Q: The target is a gamma-glutamylcyclotransferase AIG2-like domain-containing protein from Flavobacteriaceae.

Target sequence: MNTDYLFVYGTLLQNVNNNMSAFLRAQATVISKGYFIGKLYKISWFPGDVLSNNETHKVYGTLVQLNTTKTIFDVLDDYEGFNANKPKESLFIRKKVTVFANNNHVYNAWVYLYNQKVNQQNRIVSGDFLKDAQS

Starting binder: MKTLPEEIYEAIKDLLDLPPIPDNSIDAILILNFKNGKKVELEFIGDYVKIIFSDGSVKKEKKYGIGKIIRLILNYLN

Backbone model:
């Protein structure tokens, strides 16, 4: 059947709402850790990321394979505030990006990109939200 | 300096995990007053949030759709 990949870089697997983390874990299989070319920012108690043209900018996270994409995206889009009919009004936008996985494979995966103004002083230079929380 | 989406997220943060009251009663009410004079009331009822805008319009959304709820509030404020 149709198989989609999702790249998770923030609190979605460890999110404030345990029901959402449990929902995603039930619908997805962890494939590998990895990164995409982008910049990571602290927005509030959660991160947001944007694309970058600079290959040294990396956003680290977890690549998952989605078992049933149709119903998963209905739920995730509402959680992230993505409206495909009005993308400019969306809080996050879902786009496909190239993910460089630690298993030495390259995947084309969905990611939620932050679609509001960012403060450059809040950039997480390491590109790893969970690692910075552990420091 | 926090952006408006950040401030709305912070205000709602602790209400997302409230246990529901079994008899379909309101678990919590949050009233957001904005500088432009607009007001939004959020009534948390079980798995749902009733969003009451000061223009009289009302929406009912699932609580886990927090991004959609915030997007709706931001669109109302524009």
């Amino acid at each position: 059947m149709n198989t989609d990949y999702l790249f998770v870089y923030g609190t979605l697997l460890q999110n404030v709402n345990n029901n959402m983390s449990a929902f995603l874990r039930a619908q997805a299989t962890v494939i590998s850790k990895g990164y995409f070319i982008g910049k990571l920012y602290k927005i509030s108690w959660f991160p947001g990321d944007v694309l970058s043209n600079n290959e040294t900018h990396k956003v680290y996270g977890t690549l998952v394979q989605l078992n049933t994409t149709k119903t998963i995206f209905d739920v995730l889009d509402d959680y992230e505030g993505f409206n495909a009919n009005k993308p400019k009004e969306s809080l996050f936008i879902r786009k496909k990006v190239t993910v460089f996985a630690n298993n030495n494979h390259v995947y084309n995966a969905w990611v939620y990109l932050y679609n509001q103004k960012v403060n450059q002083q809040n950039r997480i230079v390491s590109g790893d939200f969970l690692k910075d929380a552990q420091s | 300096m926090k952006t408006l989406p950040e401030e709305i997220y912070e205000a709602i943060k602790d209400l997302l995990d409230l246990p529901p009251i079994p008899d379909n009663s309101i678990d919590a009410i949050l009233i957001l007053n904005f500088k432009n004079g607009k007001k939004v009331e959020l009534e948390f009822i079980g798995d749902y949030v009733k969003i009451i805008f000061s223009d009289g319009s009302v929406k009912k959304e699932k609580k886990y759709g927090i991004g959609k709820i915030i997007r709706l509030i931001l669109n109302y404020l524009n």

A: All structures and outcomes here are computed predictions, not measurements.

Q: Would E6->D hurt the binder's grip on the target?

A: Yes, it is predicted to weaken binding. E6, in the binder's first helix, rests against the target's I43. Aspartate keeps the charge but is a carbon shorter, so it may not reach. The variant has no reliable placement on the target, which leaves that a guess. The starting binder remains the working design.

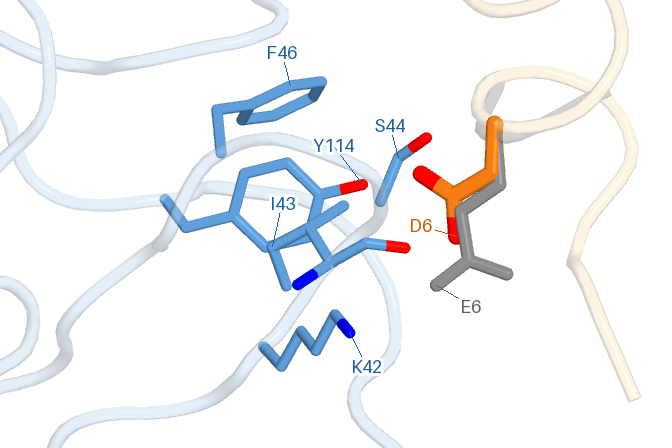
E6->D overlaid on the earlier pose near the target's I43 and S44, with the old side chain gray, the new one orange and target residues blue. Only one of the repeated predictions is pictured each time, with dashes for its possible hydrogen bonds; the description keeps to bonds found in a majority of the models.

Q: Does K68->V give the target a stronger partner?

A: No, a weaker one in the prediction, and it is dropped. K68, in the binder's second helix, lies against the target's D78, and their backbones share a hydrogen bond. Valine lacks lysine's reach and positive charge and is less suited to a helix. Any of these could matter, but its position against the target is unresolved.

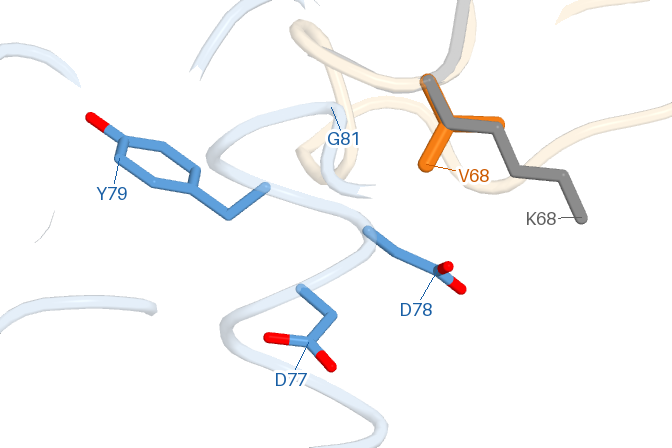
K68->V overlaid on the earlier pose near the target's D78 and Y79.

Q: Does I66->A leave binding intact?

A: No, predicted binding is impaired, so isoleucine stays. The binder's I66, also in the second helix, packs against the target's Y79. Alanine probably offers that ring too little hydrophobic surface, though no dependable pose emerges to confirm it.

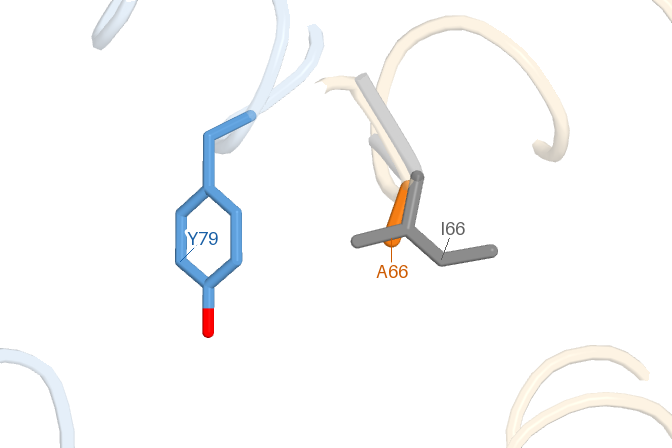
I66->A overlaid on the earlier pose beside the target's Y79.

Q: How does E6->K + K13->S fare?

A: Computed binding is impaired, and neither mutation is kept. In the binder's first helix, E6 meets the target's I43 and K13 lies on the target's W45. One mutation reverses a charge, while the other removes a long chain from the tryptophan. The complex becomes uncertain, and the blame cannot be divided.

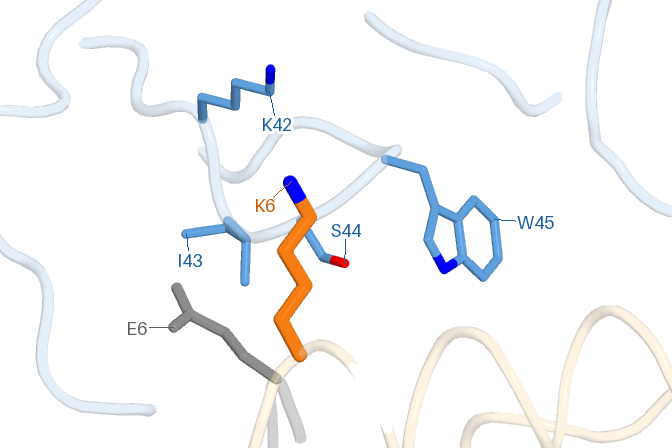
E6->K overlaid on the earlier pose near the target's I43, S44 and W45.

Q: Would G67->H + N75->D loosen the grip?

A: Yes, the pair is expected to weaken binding and is set aside. The binder's G67 makes backbone hydrogen bonds with the target's D78 and Y79, a close approach that histidine could obstruct. Further along that helix, N75 hydrogen-bonds to the target's E89, which aspartate could repel. With no trustworthy pose, either explanation remains possible.

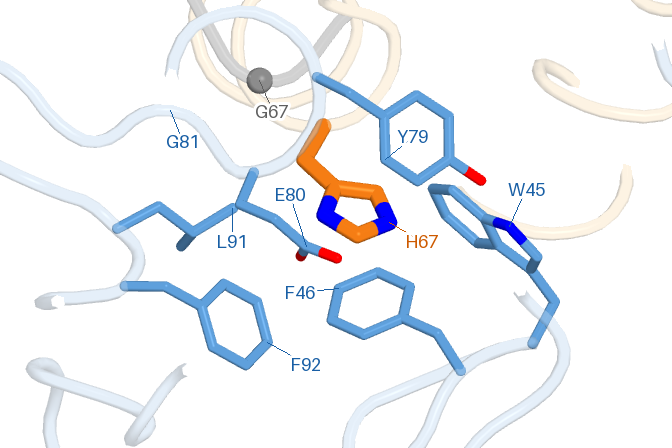
G67->H among the target's W45, F46, Y79, E80 and G81.

Q: Is Y64->E + I70->V a stronger partner than the working design?

A: No, it is modelled as weaker and goes no further. Y64, in a binder loop, covers the target's M20 and V75, while the binder's helical I70 touches the target's L91. Putting a charge on the first patch and trimming the side chain at the second could both cost hydrophobic contact. The new arrangement is unclear.

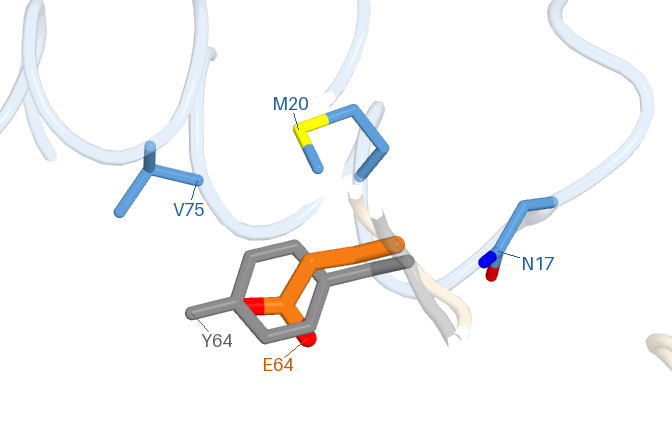
Y64->E overlaid on the earlier pose near the target's N17, M20 and V75.

Q: Does binding survive K68->R + R71->P?

A: It is predicted to suffer, so the working design stands. The binder's K68 sits against the target's D78. The binder's R71 hydrogen-bonds to the backbone of the target's G81 and lies along N83 and E89. Proline removes that long side chain and tends to break helices, making it the likelier culprit, but the mutations come together and the variant has no settled pose.

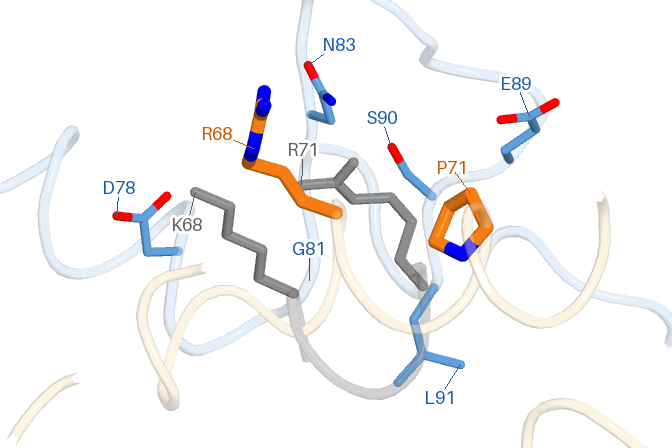
K68->R + R71->P near the target's D78, G81, N83 and E89.

Q: Characterise the outcome of K13->M.

A: Impaired binding is predicted, and lysine stays. Methionine might seem a natural replacement for the binder's K13 against the target's W45, being long and nonpolar. Yet the variant cannot be placed with confidence, suggesting that length and hydrophobicity are not enough here.

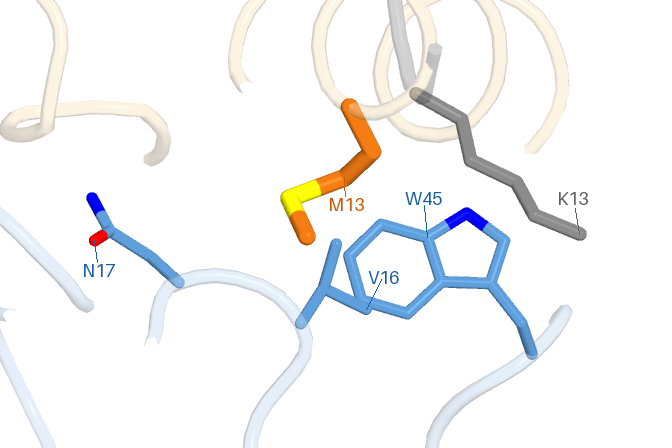
K13->M overlaid on the earlier pose near the target's V16, N17 and W45.

Q: Would Y9->A hurt the grip?

A: No, it is predicted to improve it. Y9, in the binder's first helix, packs against the target's W45, F46 and L91. Alanine gives up L91 but still touches F46, and a backbone hydrogen bond forms with W45. The binder's I66 now reaches W45 too. Removing the bulky ring apparently lets the tryptophan settle closer to both helices. Y9->A enters the working design.

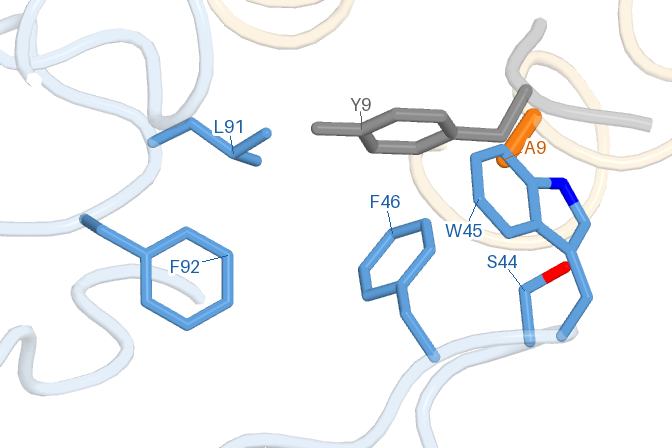
Y9->A beside the target's W45, F46 and L91.

Q: Does K13->R make a stronger partner?

A: No, a far weaker one by prediction, and it is discarded. Arginine preserves the positive charge of the binder's K13 but brings a broad, flat tip to the target's W45. No convincing pose results. Since methionine also fares worse, lysine's particular combination of shape and charge may be what suits this spot.

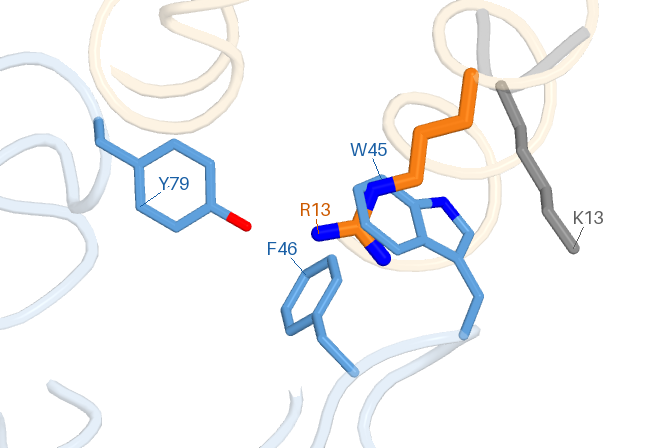
K13->R overlaid on the earlier pose near the target's W45, F46 and Y79.

Q: Does Y64->E + R71->E leave binding intact?

A: No, computed binding is greatly impaired, and both are rejected. The binder's Y64 covers the target's M20 and V75, and the binder's R71 runs along the target's N83, E89 and S90. The glutamates would put negative charge on a hydrophobic patch and beside an acid. Both look unfavorable, though the pose is undetermined and neither is tested alone.

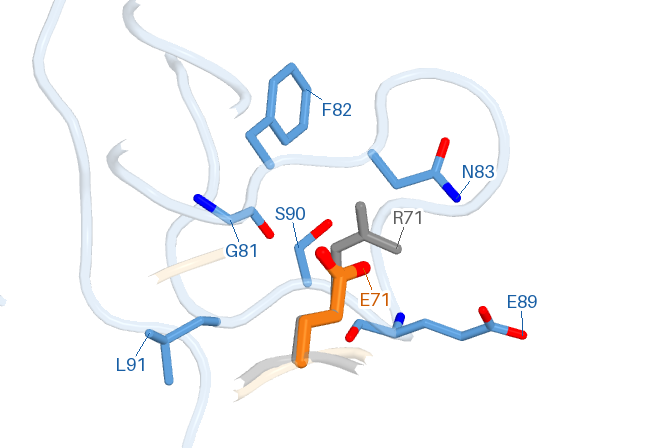
R71->E overlaid on the earlier pose near the target's N83, E89 and S90.

Q: What comes of I66->F + N75->R?

A: Predicted binding improves. At binder position 66, phenylalanine keeps isoleucine's contacts with the target's W45 and Y79 and adds F46, joining an aromatic cluster. At binder position 75, arginine replaces asparagine's hydrogen bond to the target's E89 with a salt bridge. Both make chemical sense, but their shares of the gain are unknown. Both join the working design.

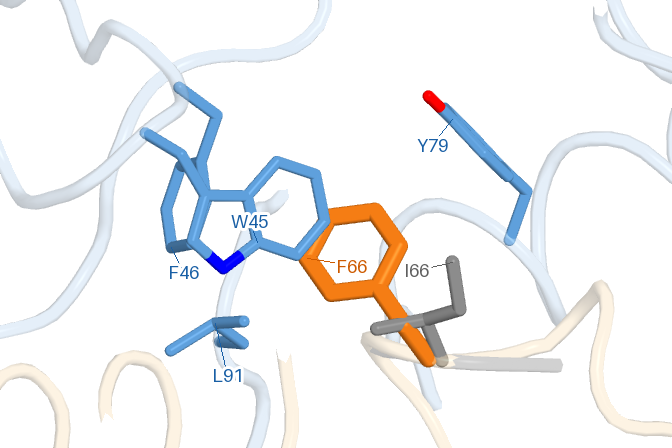
I66->F among the target's W45, F46, Y79 and L91.

Q: Would K13->S on its own hurt the grip?

A: Yes, it is expected to weaken binding sharply, so lysine is retained. Serine still touches the target's W45, and the binder's R71 regains a hydrogen bond to the target's G81 backbone. However, the binder's A9 loses its backbone bond to the target's W45, and the binder's E10 loses its bond to the target's S44. Lysine may help seat the whole first helix.

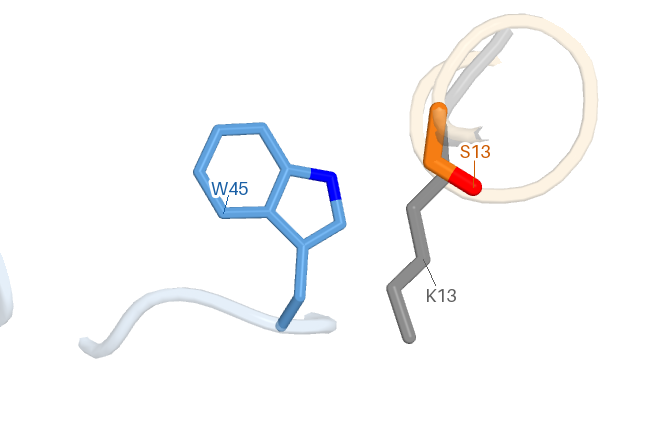
K13->S beside the target's W45.

Q: Does E6->D + E10->S give the target a stronger partner?

A: No, a much weaker one in the model, and it is left behind. The binder's E6 touches the target's I43, and the binder's E10 hydrogen-bonds to the target's S44. Shortening both could pull them out of reach of that loop, but there is no credible pose to inspect. E6->D is unfavorable alone in the starting binder, so serine's part is unclear.

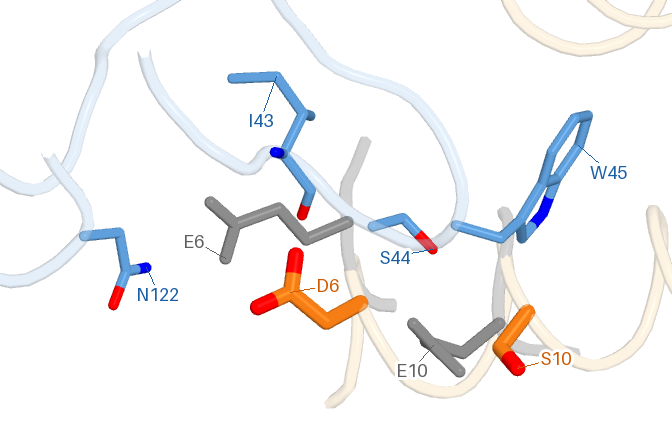
E6->D + E10->S overlaid on the earlier pose near the target's I43, S44 and W45.

Q: Is binding preserved with A9->T + K68->S?

A: No, it is predicted to fall steeply, and the working design is unchanged. The binder's A9 fits closely against the target's W45 and F46, where branched threonine might crowd. Serine at binder position 68 removes the long, positive chain lying on the target's D78. The placement is uncertain, and either mutation could be responsible.

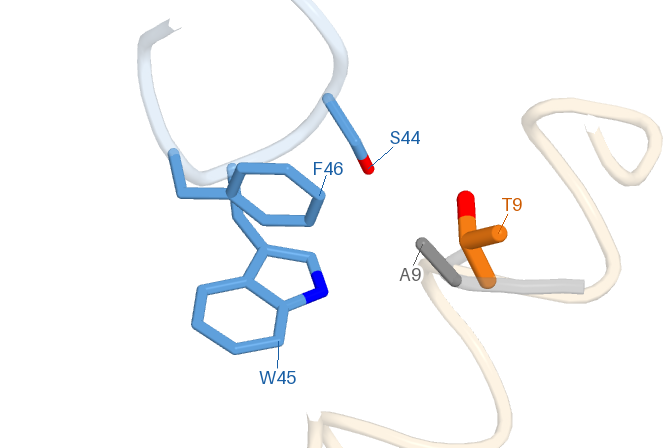
A9->T overlaid on the earlier pose near the target's S44, W45 and F46.

Q: Characterise the outcome of P5->I.

A: Binding is predicted to improve. In the working design, P5 in the binder's first helix touches only the target's Q116. Isoleucine keeps that contact and extends to the target's L91, plausibly burying more hydrophobic surface. Elsewhere, the binder's R71 gains a hydrogen bond to the target's G81 backbone, while the binder's E10 loses its bond to the target's S44. P5->I is carried forward.

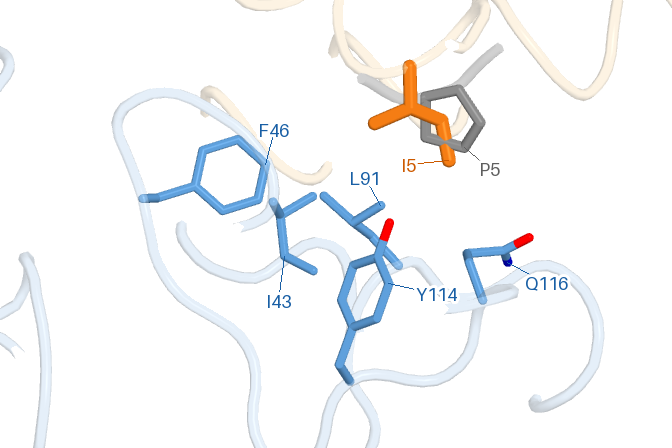
P5->I near the target's F46, L91, Y114 and Q116.

Q: Would S25->E hurt the grip?

A: No, predicted binding holds about steady. Position 25 lies in a binder loop, and neither serine nor glutamate makes lasting contact with the target, which probably explains the indifference. The working design keeps serine.

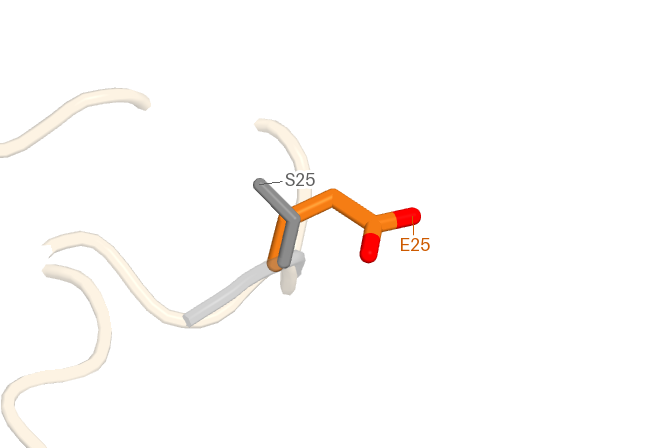
S25->E, with no target residue close enough to draw.

Q: Does E6->Y make a stronger partner?

A: No, a roughly equivalent one in the prediction. By now the binder's E6 only grazes the target's I43 and S44. Tyrosine rests against S44, and the binder's E10 recovers its hydrogen bond to that residue, without a clear benefit. So an acid seems unnecessary at position 6 in this design, although the working design keeps it.

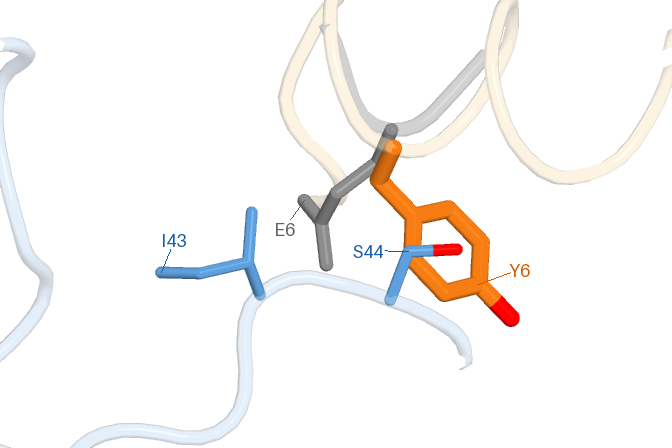
E6->Y beside the target's I43 and S44.

Q: Which design comes out best overall?

A: The one carrying P5->I + Y9->A + I66->F + N75->R. It is predicted to bind far better than the starting binder, with a confidently modelled interface.

Final binder: MKTLIEEIAEAIKDLLDLPPIPDNSIDAILILNFKNGKKVELEFIGDYVKIIFSDGSVKKEKKYGFGKIIRLILRYLN

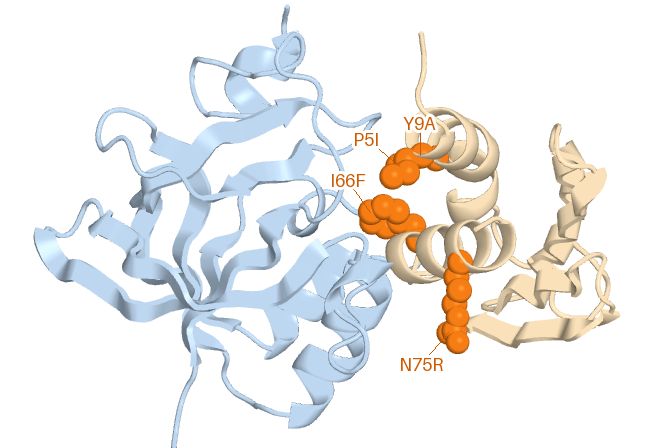
The whole final complex, with the target pale blue, the binder pale orange and the side chains that differ from the start as orange spheres.

Q: What does this target want from a binder?

A: The predictions favor a close fit around the target's W45, F46 and Y79. On the binder, that means small alanine at 9, lysine at 13 and a large hydrophobic residue at 66, with L16 also touching W45. Isoleucine at binder position 5 joins I70 against the target's L91, and the binder's Y64 covers the target's N18, M20 and V75.

They also favor positive side chains facing the target's acids: the binder's K68 at D78, and R71 and R75 at E89, although R75 also comes near the like-charged K86 of the target. Glycine at binder position 67 allows a close backbone bond to the target's Y79. The evidence for positions 64, 67, 70, 71 and 75, and for phenylalanine at 66, comes from paired mutations and is less certain.

On the binder, the predictions argue against tyrosine at 9, methionine, arginine or serine at 13, alanine at 66, valine at 68 and aspartate at 6. More tentatively, they disfavor acids at 64, 71 and 75, bulk at 67 and proline within the second helix.